The target is tropinone reductase 1, from the flowering plants, and the sequence here may be one domain of it: MERVSSIFHGKLNILVNNAGTAIFKQVEDHTAEDFSFVMATNFESAFHLSQLAHPLLKASGGGTIIFISSIAGSVAGPLLSVYAATKGAMNQVTKNLACEWAKDKIRVVSVAPGLIKTLLSENAKAKNEKELHDGVISRTPLRRLGGPEEISSIVTFLCMPAASYITGQTIHVDGGLTANGFF
The binder is a nanobody, numbered straight along the chain shown, and it starts out as: QVQLVESGGGLVQAGGSLRLSCAVSGRTSSSDNMGWFRQAPGKEREFVATILPSIDLILYADSVKGRFTISRDTAKNMVFLQMNSLKIEDTALYYCAVSSAGVIIVFSGGELWDYWGQGTQVTVSS

In silico complex, binder last:
Amino acid sequence: MERVSSIFHGKLNILVNNAGTAIFKQVEDHTAEDFSFVMATNFESAFHLSQLAHPLLKASGGGTIIFISSIAGSVAGPLLSVYAATKGAMNQVTKNLACEWAKDKIRVVSVAPGLIKTLLSENAKAKNEKELHDGVISRTPLRRLGGPEEISSIVTFLCMPAASYITGQTIHVDGGLTANGFF
Amino acid sequence: QVQLVESGGGLVQAGGSLRLSCAVSGRTSSSDNMGWFRQAPGKEREFVATILPSIDLILYADSVKGRFTISRDTAKNMVFLQMNSLKIEDTALYYCAVSSAGVIIVFSGGELWDYWGQGTQVTVSS
Repeated sequence: MERVSSIFHGKLNILVNNAGTAIFKQVEDHTAEDFSFVMATNFESAFHLSQLAHPLLKASGGGTIIFISSIAGSVAGPLLSVYAATKGAMNQVTKNLACEWAKDKIRVVSVAPGLIKTLLSENAKAKNEKELHDGVISRTPLRRLGGPEEISSIVTFLCMPAASYITGQTIHVDGGLTANGFF
Repeated sequence: QVQLVESGGGLVQAGGSLRLSCAVSGRTSSSDNMGWFRQAPGKEREFVATILPSIDLILYADSVKGRFTISRDTAKNMVFLQMNSLKIEDTALYYCAVSSAGVIIVFSGGELWDYWGQGTQVTVSS
């Protein structure tokens, strides 16, 4: 059973979970249709829903928007160029919305997961899951994949009053992977 | 078309338990967000609990934490609310809701949730 203790103290909160879609191709093989689909699905939808949520959050006296980004928005991975662009765009919009909507008591934060046991089970190219996992683990300072509870815990915390001074940030939850300059 | 049917409501004594069920039919995804909301007479609809499969997160309203448990059966496309230690203030019409994958929104009234059931009445007597 999931051990969840999240509490909303009568305030509206918005969680923007953009697990997103990816099309795995070399840059030269992506079509215009690939680009439009991935951009619309991952970025435009989250942006639009944030616009719709703004008056609701404002009327409630504030709240928190959380984007689920990815380490792919911060560092390069193979075959992920368009997906990575959408996550990088999400990281930048986090800053812009946080600055513009601070006057309305709205905090905006991105959470950028690394490789998580349940979030990254896509295997169109990676039927060899052991080799993929070992490669990521060898580059990860904590020497393991993350658990899903390690993502849900930070999302829950960011919605709490204790996180009230955190806004405009992209928080990497990746076992130190993106902090590591060497493979 | 997505349809939601709640069941399991009824009359119960304070301190008692009930289990609500919500059967979801139509086109849904295992990643869709599912939640329970409630509305007492003369009051605004309020958030109770939500399950967010894509990030494996469960959220509860402060007023029900430790007493209520949300769960799901993905194979049967059902969501449940186990309600223990019921109080008179838990008396309300309880709604099941589903929101499309990709965005998880928790609002006090559920304003951006896509699909709603008709509700099931829970009445807690002293």
Every structure and every outcome in this talk comes from a prediction model; nothing here has been measured at the bench.

The first mutant carries two replacements, D56A in CDR2 and F107I in CDR3. The predicted interface of the pair against the target is likely better than that of the starting design. Binder Asp56 rests against the target's Pro148; Ala56 keeps that contact, and its backbone adds a hydrogen bond to target Ser152. Binder Phe107 sits against Ala53, Leu56 and Leu57 of the target, and Ile107 holds on to the two leucines. One plausible reason is that a charged side chain gains little beside a proline, so Ala56 suits the spot better. The two changes come together, so neither takes the credit alone. Both are carried forward, and this is the running best.

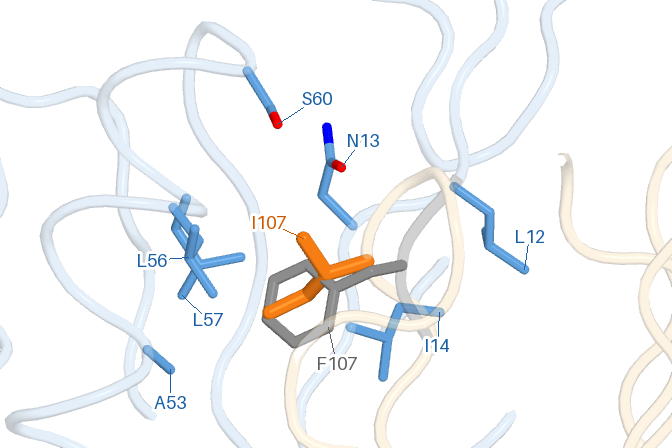
Close-up of F107I, with the old side chain in gray, the new one in orange and the target's residues, including Ala53, Leu56 and Leu57, in blue. Dashes in these pictures mark polar contacts in a single prediction; a bond that most other predictions lack is treated as absent in the text.

The next mutant puts V103Y and I107S into CDR3. In silico, the pair should lower affinity for the target. Val103 of the binder touches target Asn17 and Leu49. Tyr103 reaches much further: it adds Ala19, Ser45 and Ala46, with side-chain hydrogen bonds to Ser45 and to the backbone of Ala46. At 107, though, Ile lies against target Leu56 and Leu57, while Ser107 is left with only a glancing contact to Leu12, and the whole binder settles differently. Perhaps the small, polar serine gives up too much greasy contact, though the pair can't be separated. The running best stays as it is.

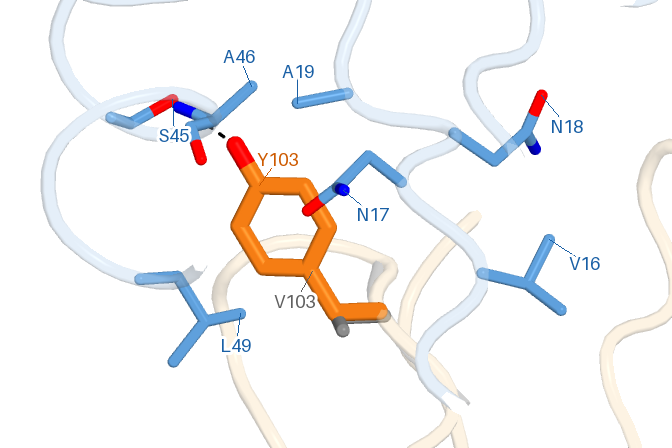
Close-up of V103Y, with target residues Asn17, Ala19, Ser45, Ala46 and Leu49 among those drawn.

Now three replacements at once: L52Q in CDR2, and I104V and S108N in CDR3. Versus the running best, this mutant is probably the stronger binder, by prediction. Leu52 of the binder sits against target Asn18, and Gln52 keeps only a light touch there. Val104 does just what Ile104 does, pairing backbone to backbone with target Val16 and resting its side chain on the same residue. Asn108 turns a light contact with Leu12 and Asn13 into a backbone hydrogen bond to Asn13. That bond may help, but the contacts don't really settle which change matters. All three are carried forward into the new running best.

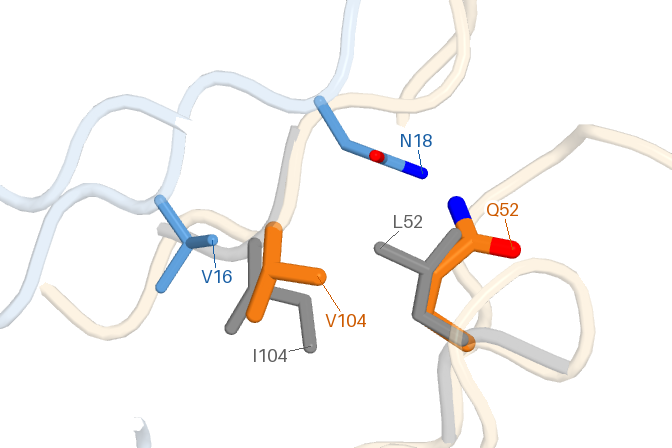
Close-up of I104V and L52Q, with target residues Val16 and Asn18.

The next mutant combines L57D and I58R in CDR2 with V104I in CDR3. The predicted interface is likely far worse than that of the running best; the model can't even settle on a dependable placement for it, so there are no new contacts to read. What we can read is the old arrangement. Binder Leu57 lies against target Ser152 and Val155, Ile58 just grazes Thr156, and Val104 pairs with Val16. The likeliest trouble is a charge at 57, facing the greasy Val155. Ile104, after all, already appears in earlier designs that the model places well. The running best stays.

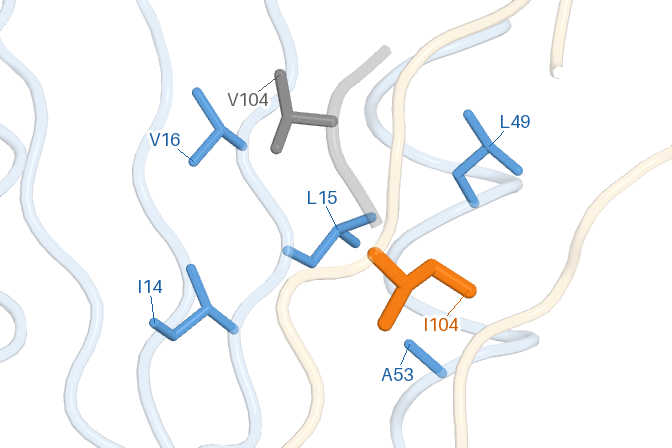
Close-up of V104I, laid onto the earlier design's pose, with target residues Ile14, Leu15, Val16, Leu49 and Ala53.

Next come I58V in CDR2, and E111D and L112E in CDR3. In silico, this trio should lower affinity for the target by a wide margin, and again the model finds no placement it trusts. In the running best, Ile58 makes slight contact with target Thr156, Glu111 lies against Leu56, and Leu112 nestles among Leu52, Ala53 and Leu56. Valine for isoleucine, and aspartate for glutamate, are mild changes. Glutamate for leucine is not: it brings a negative charge to a greasy patch of the target, and that is the natural suspect, though not a proven one. The running best stays.

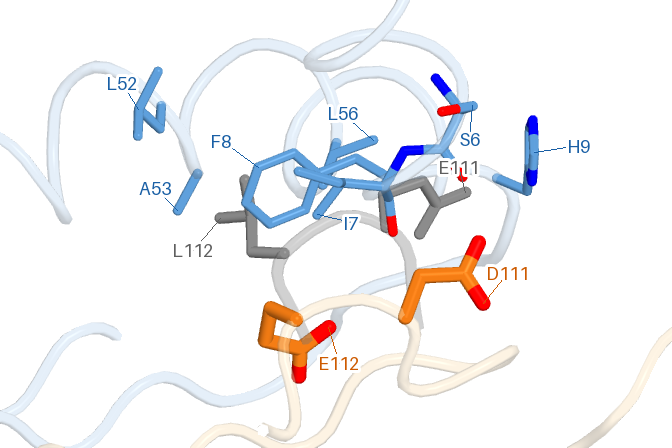
Close-up of L112E and E111D, with target residues including Leu52, Ala53 and Leu56.

This mutant has two replacements in CDR3, G102V and V104Y. Versus the running best, it is probably much the weaker binder, in the model's view. Gly102 of the binder brushes target Asn18 and Ala19, and Val102 brushes those plus Ser45 and Leu49. Tyr104 keeps the backbone pairing with target Val16, still rests on that residue, and adds Asn18. So contacts are gained on paper, yet the binder moves from its earlier position. Both new side chains are larger, and crowding is a fair guess. The running best stays.

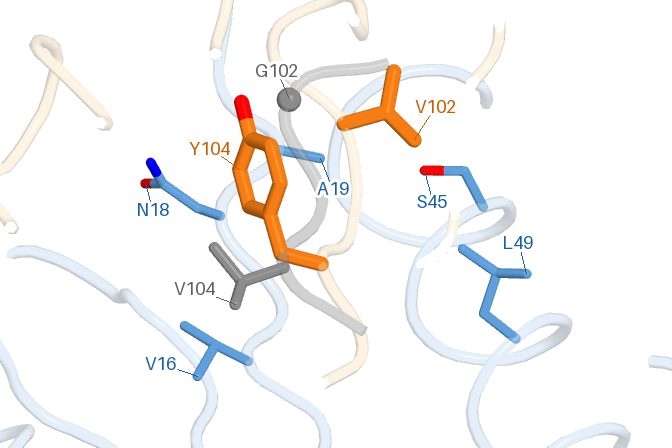
Close-up of V104Y and G102V, with target residues Val16, Asn18, Ala19, Ser45 and Leu49.

The next pair is N33S in CDR1 and V103E in CDR3. The predicted interface is likely better than that of the running best. The contacts don't tell us why. Neither Asn33 nor Ser33 has a steady contact with the target. Glu103 leans on target Leu49 just as Val103 does, and elsewhere binder Ile105 actually loses its contact with Leu15. So we note the result, leave the cause open, and carry both replacements forward. This mutant becomes the running best.

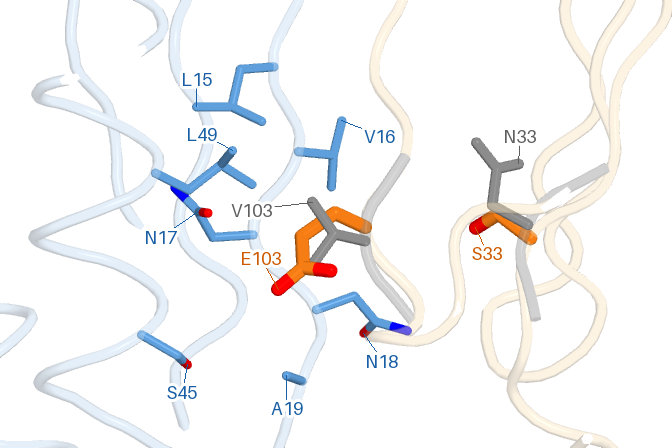
Close-up of V103E and N33S, with target residues including Asn17, Asn18, Ala19 and Leu49.

Next, A56F in CDR2 goes together with L112Y in CDR3. In silico, the pair should lower affinity for the target, and by a lot; no placement comes out that the model trusts. In the running best, Ala56 rests on target Pro148 and its backbone hydrogen-bonds to Ser152, while Leu112 fits against Leu49, Leu52, Ala53 and Leu56. Both replacements bring in a bulky aromatic ring, and one or both may simply be too big for the space. The running best stays.

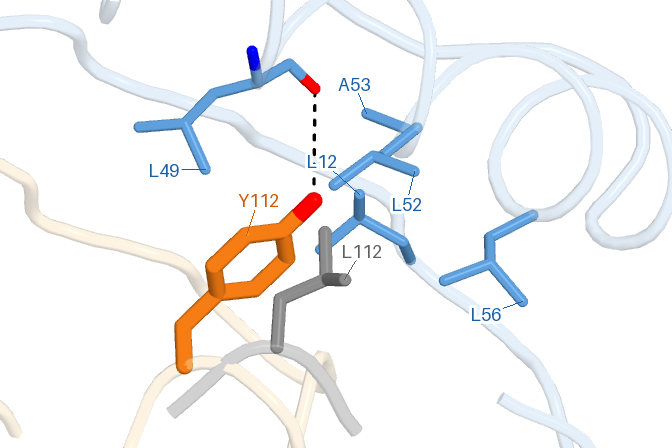
Close-up of L112Y, with target residues Leu12, Leu49, Leu52, Ala53 and Leu56.

Three replacements again: I55F in CDR2, with E103D and L112T in CDR3. Versus the running best, this mutant is probably far the weaker binder, and once more its predicted placement can't be relied on. Before the change, binder Ile55 lies against target Asn18, Ile68 and Ile151, Glu103 against Leu49, and Leu112 against Leu49, Leu52, Ala53 and Leu56. Threonine is smaller and more polar than leucine, so position 112 probably loses greasy contact, but the other two changes can't be cleared. The running best stays.

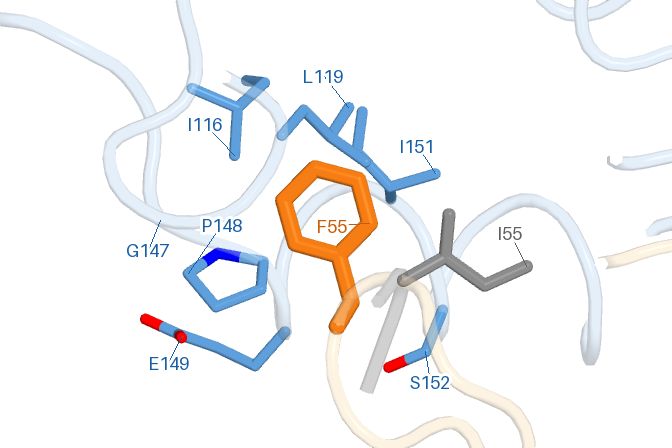
Close-up of I55F, laid onto the earlier design's pose, with target residues including Ile116, Pro148, Ile151 and Ser152.

This mutant pairs I55W in CDR2 with G102V in CDR3. The predicted interface is likely far worse than that of the running best. Look at position 55 alone and you might expect the opposite: Trp55 keeps target Asn18, Ile68 and Ile151, adds Ser152 and Val155, and gains a hydrogen bond to Asn18. Val102 also presses on Asn18, where Gly102 only grazes it. But the binder shifts, Ala56 loses its backbone hydrogen bond to Ser152, and Val104 loses its side-chain contact with Val16. The added bulk may be what pushes the binder out of place. The running best stays.

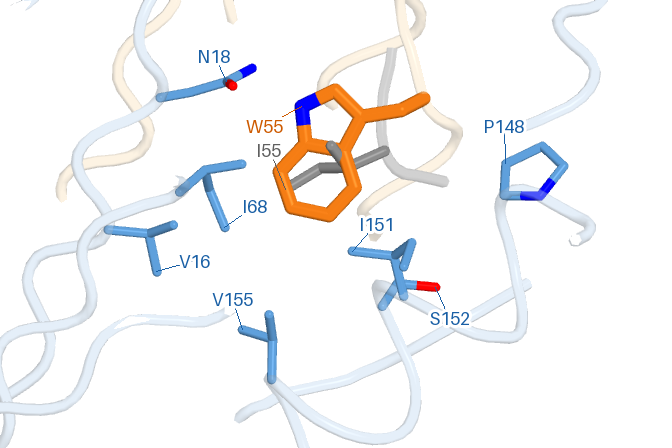
Close-up of I55W, with target residues including Asn18, Ile68, Ile151, Ser152 and Val155.

Next, A56S in CDR2 with L112Y in CDR3. In silico, this pair should lower affinity for the target, again by a wide margin. Ser56 of the binder does everything Ala56 does, resting on target Pro148 with the backbone hydrogen bond to Ser152. Tyr112 keeps Leu52 and Leu56 but loses Leu49 and Ala53. So suspicion falls on the tyrosine, larger and more polar than leucine, which also appears in the earlier mutant with Phe56. It is still never tested alone. The running best stays.

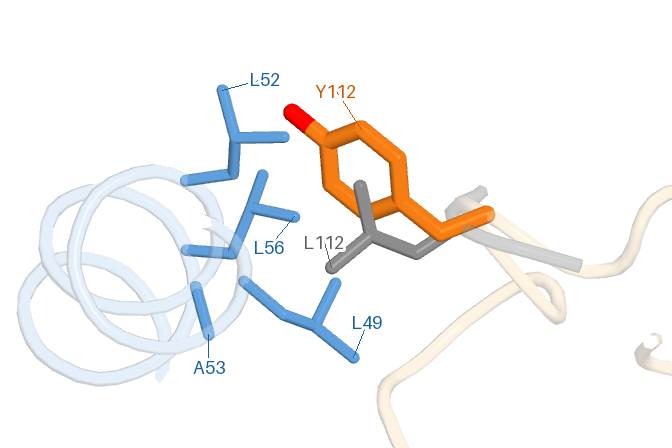
Close-up of L112Y, with target residues Leu49, Leu52, Ala53 and Leu56.

Here I55F in CDR2 comes with V104A in CDR3. Versus the running best, this mutant is probably much the weaker binder, as modelled. Phe55 touches the same target residues as Ile55: Asn18, Ile68 and Ile151. Ala104 keeps the backbone pairing with Val16 but loses the side-chain contact, as you'd expect from so small a residue. The binder also moves. Gln52 and Glu103 press more firmly on Asn18, and Glu103 reaches Ala19, while Ala56 loses both Pro148 and its hydrogen bond to Ser152. The running best stays.

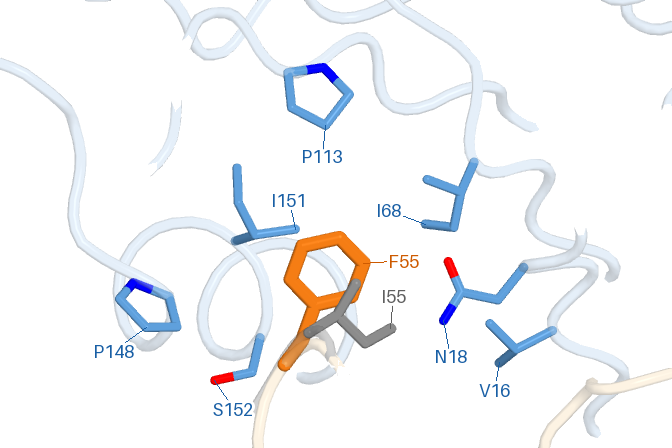
Close-up of I55F, with target residues including Asn18, Ile68, Pro148, Ile151 and Ser152.

Two neighbors in CDR2 change next, S54D and I55F. The predicted interface is likely worse than that of the running best. Binder Ser54 hydrogen-bonds to target Asn18; Asp54 loses that bond and only skims Asn18, Thr118 and Pro148. Phe55 keeps its old contacts, adds Ile116, and gains a backbone hydrogen bond to Ser152. Next door, Ala56 comes away from Pro148. The lost bond to Asn18 may outweigh what the phenylalanine gains. The running best stays.

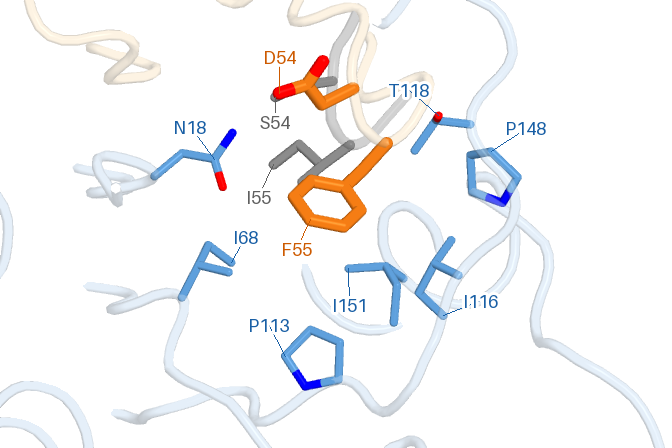
Close-up of I55F and S54D, with target residues including Asn18, Ile68, Ile116, Thr118 and Ile151.

Glutamine goes in twice now: A56Q in CDR2 and G102Q in CDR3. In silico, the pair should lower affinity for the target. Gln56 keeps both the contact with target Pro148 and the backbone hydrogen bond to Ser152. Gln102 makes light contact with Asn18, as Gly102 does, and with Ala19 as well. The one visible loss is at binder Ile55, which no longer touches Ile151. That is thin evidence, and the contacts don't fully explain the result. The running best stays.

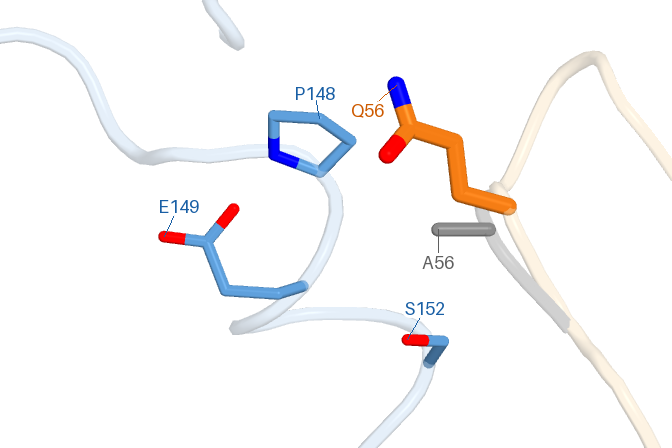
Close-up of A56Q, with target residues Pro148, Glu149 and Ser152.

The next mutant has L57N in CDR2, with E103H and N108S in CDR3. Versus the running best, it is probably the weaker binder. His103 looks busy: it hydrogen-bonds to target Asn17 and to the backbone of Asn18, and touches Asn17, Ala19 and Leu49, where Glu103 has only Leu49. Ser108 keeps the hydrogen bond to Ser60 that Asn108 makes. Asn57, however, holds on to Ser152 and loses Val155. A polar side chain is a poor match for that valine, which may be part of the answer. The running best stays.

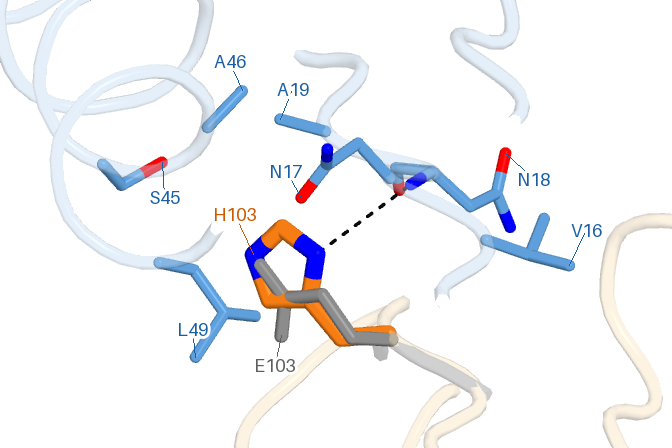
Close-up of E103H, with target residues including Asn17, Asn18, Ala19 and Leu49.

And here is S54A in CDR2 with G102D in CDR3. The predicted interface is likely worse than that of the running best. Ala54 can't make the side-chain hydrogen bond that Ser54 makes to target Asn18, and only a faint contact remains. Asp102 lightly touches Asn18 and Ala19, and binder Ile55 again loses Ile151. The missing hydrogen bond is a reasonable suspect, with the new charge at 102 not ruled out. The running best stays.

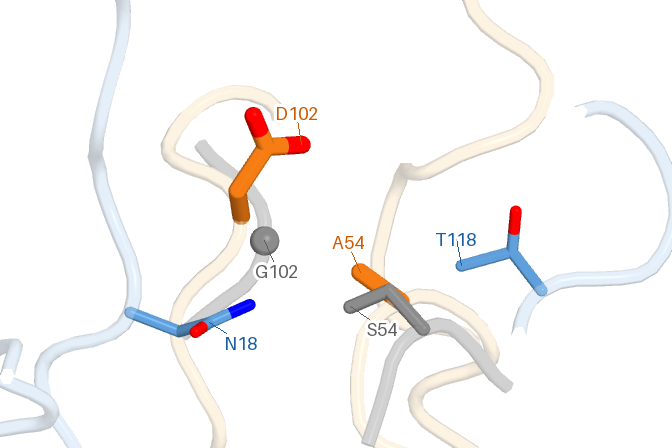
Close-up of S54A and G102D, with target residues Asn18 and Thr118.

That closes the trials, and the overall best is the mutant that brought in N33S and V103E, on top of D56A, F107I, L52Q, I104V and S108N. It is predicted to be far better than the starting design, with an interface the model is confident in: QVQLVESGGGLVQAGGSLRLSCAVSGRTSSSDSMGWFRQAPGKEREFVATIQPSIALILYADSVKGRFTISRDTAKNMVFLQMNSLKIEDTALYYCAVSSAGEVIVINGGELWDYWGQGTQVTVSS

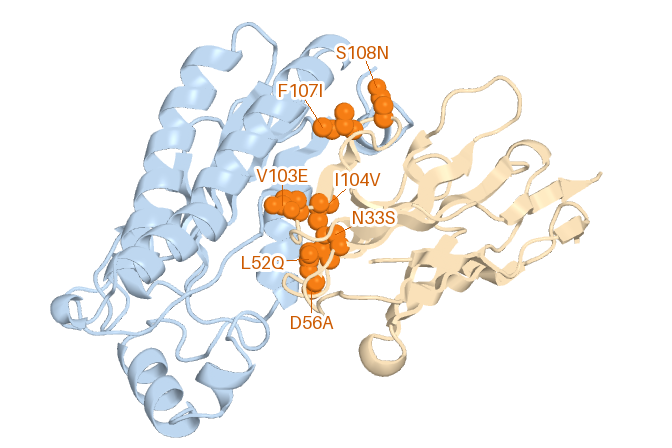
The whole final complex, target in pale blue and binder in pale orange, with the side chains that differ from the start shown as orange spheres.

So what does this target want from a binder? The predictions favor greasy side chains against its greasy helix surfaces. Position 112 wants leucine, against Leu49, Leu52, Ala53 and Leu56: glutamate, threonine and tyrosine all appear only in mutants that fare far worse. Position 57 wants leucine too, facing Ser152 and Val155, and both aspartate and asparagine turn up in losing company. At 107, isoleucine suits Leu56 and Leu57, and serine looks like a poor trade.

Position 55 favors isoleucine. Phenylalanine and tryptophan match or extend its contacts, yet every mutant carrying them is predicted to be weaker. At 54, serine's hydrogen bond to Asn18 looks worth keeping, since aspartate and alanine both lose it. At 56, alanine beside Pro148 serves well; serine and glutamine keep its contacts, so their partners may be to blame.

In CDR3, keep the backbone pairing of 104 with Val16, and give it a mid-sized greasy side chain: valine or isoleucine, rather than alanine or tyrosine. Leave 102 as glycine, since valine, glutamine and aspartate all sit in weaker mutants. At 103, glutamate is favored for reasons the contacts don't show, and the busier tyrosine and histidine don't pay off.

Avoid, then, charge or polarity in the greasy patches, and bulk where the fit is already close. And don't simply count new contacts: several mutants gain them and are still predicted to bind less well. Most of these replacements travel in groups, so treat each lesson as a lean, not a proof.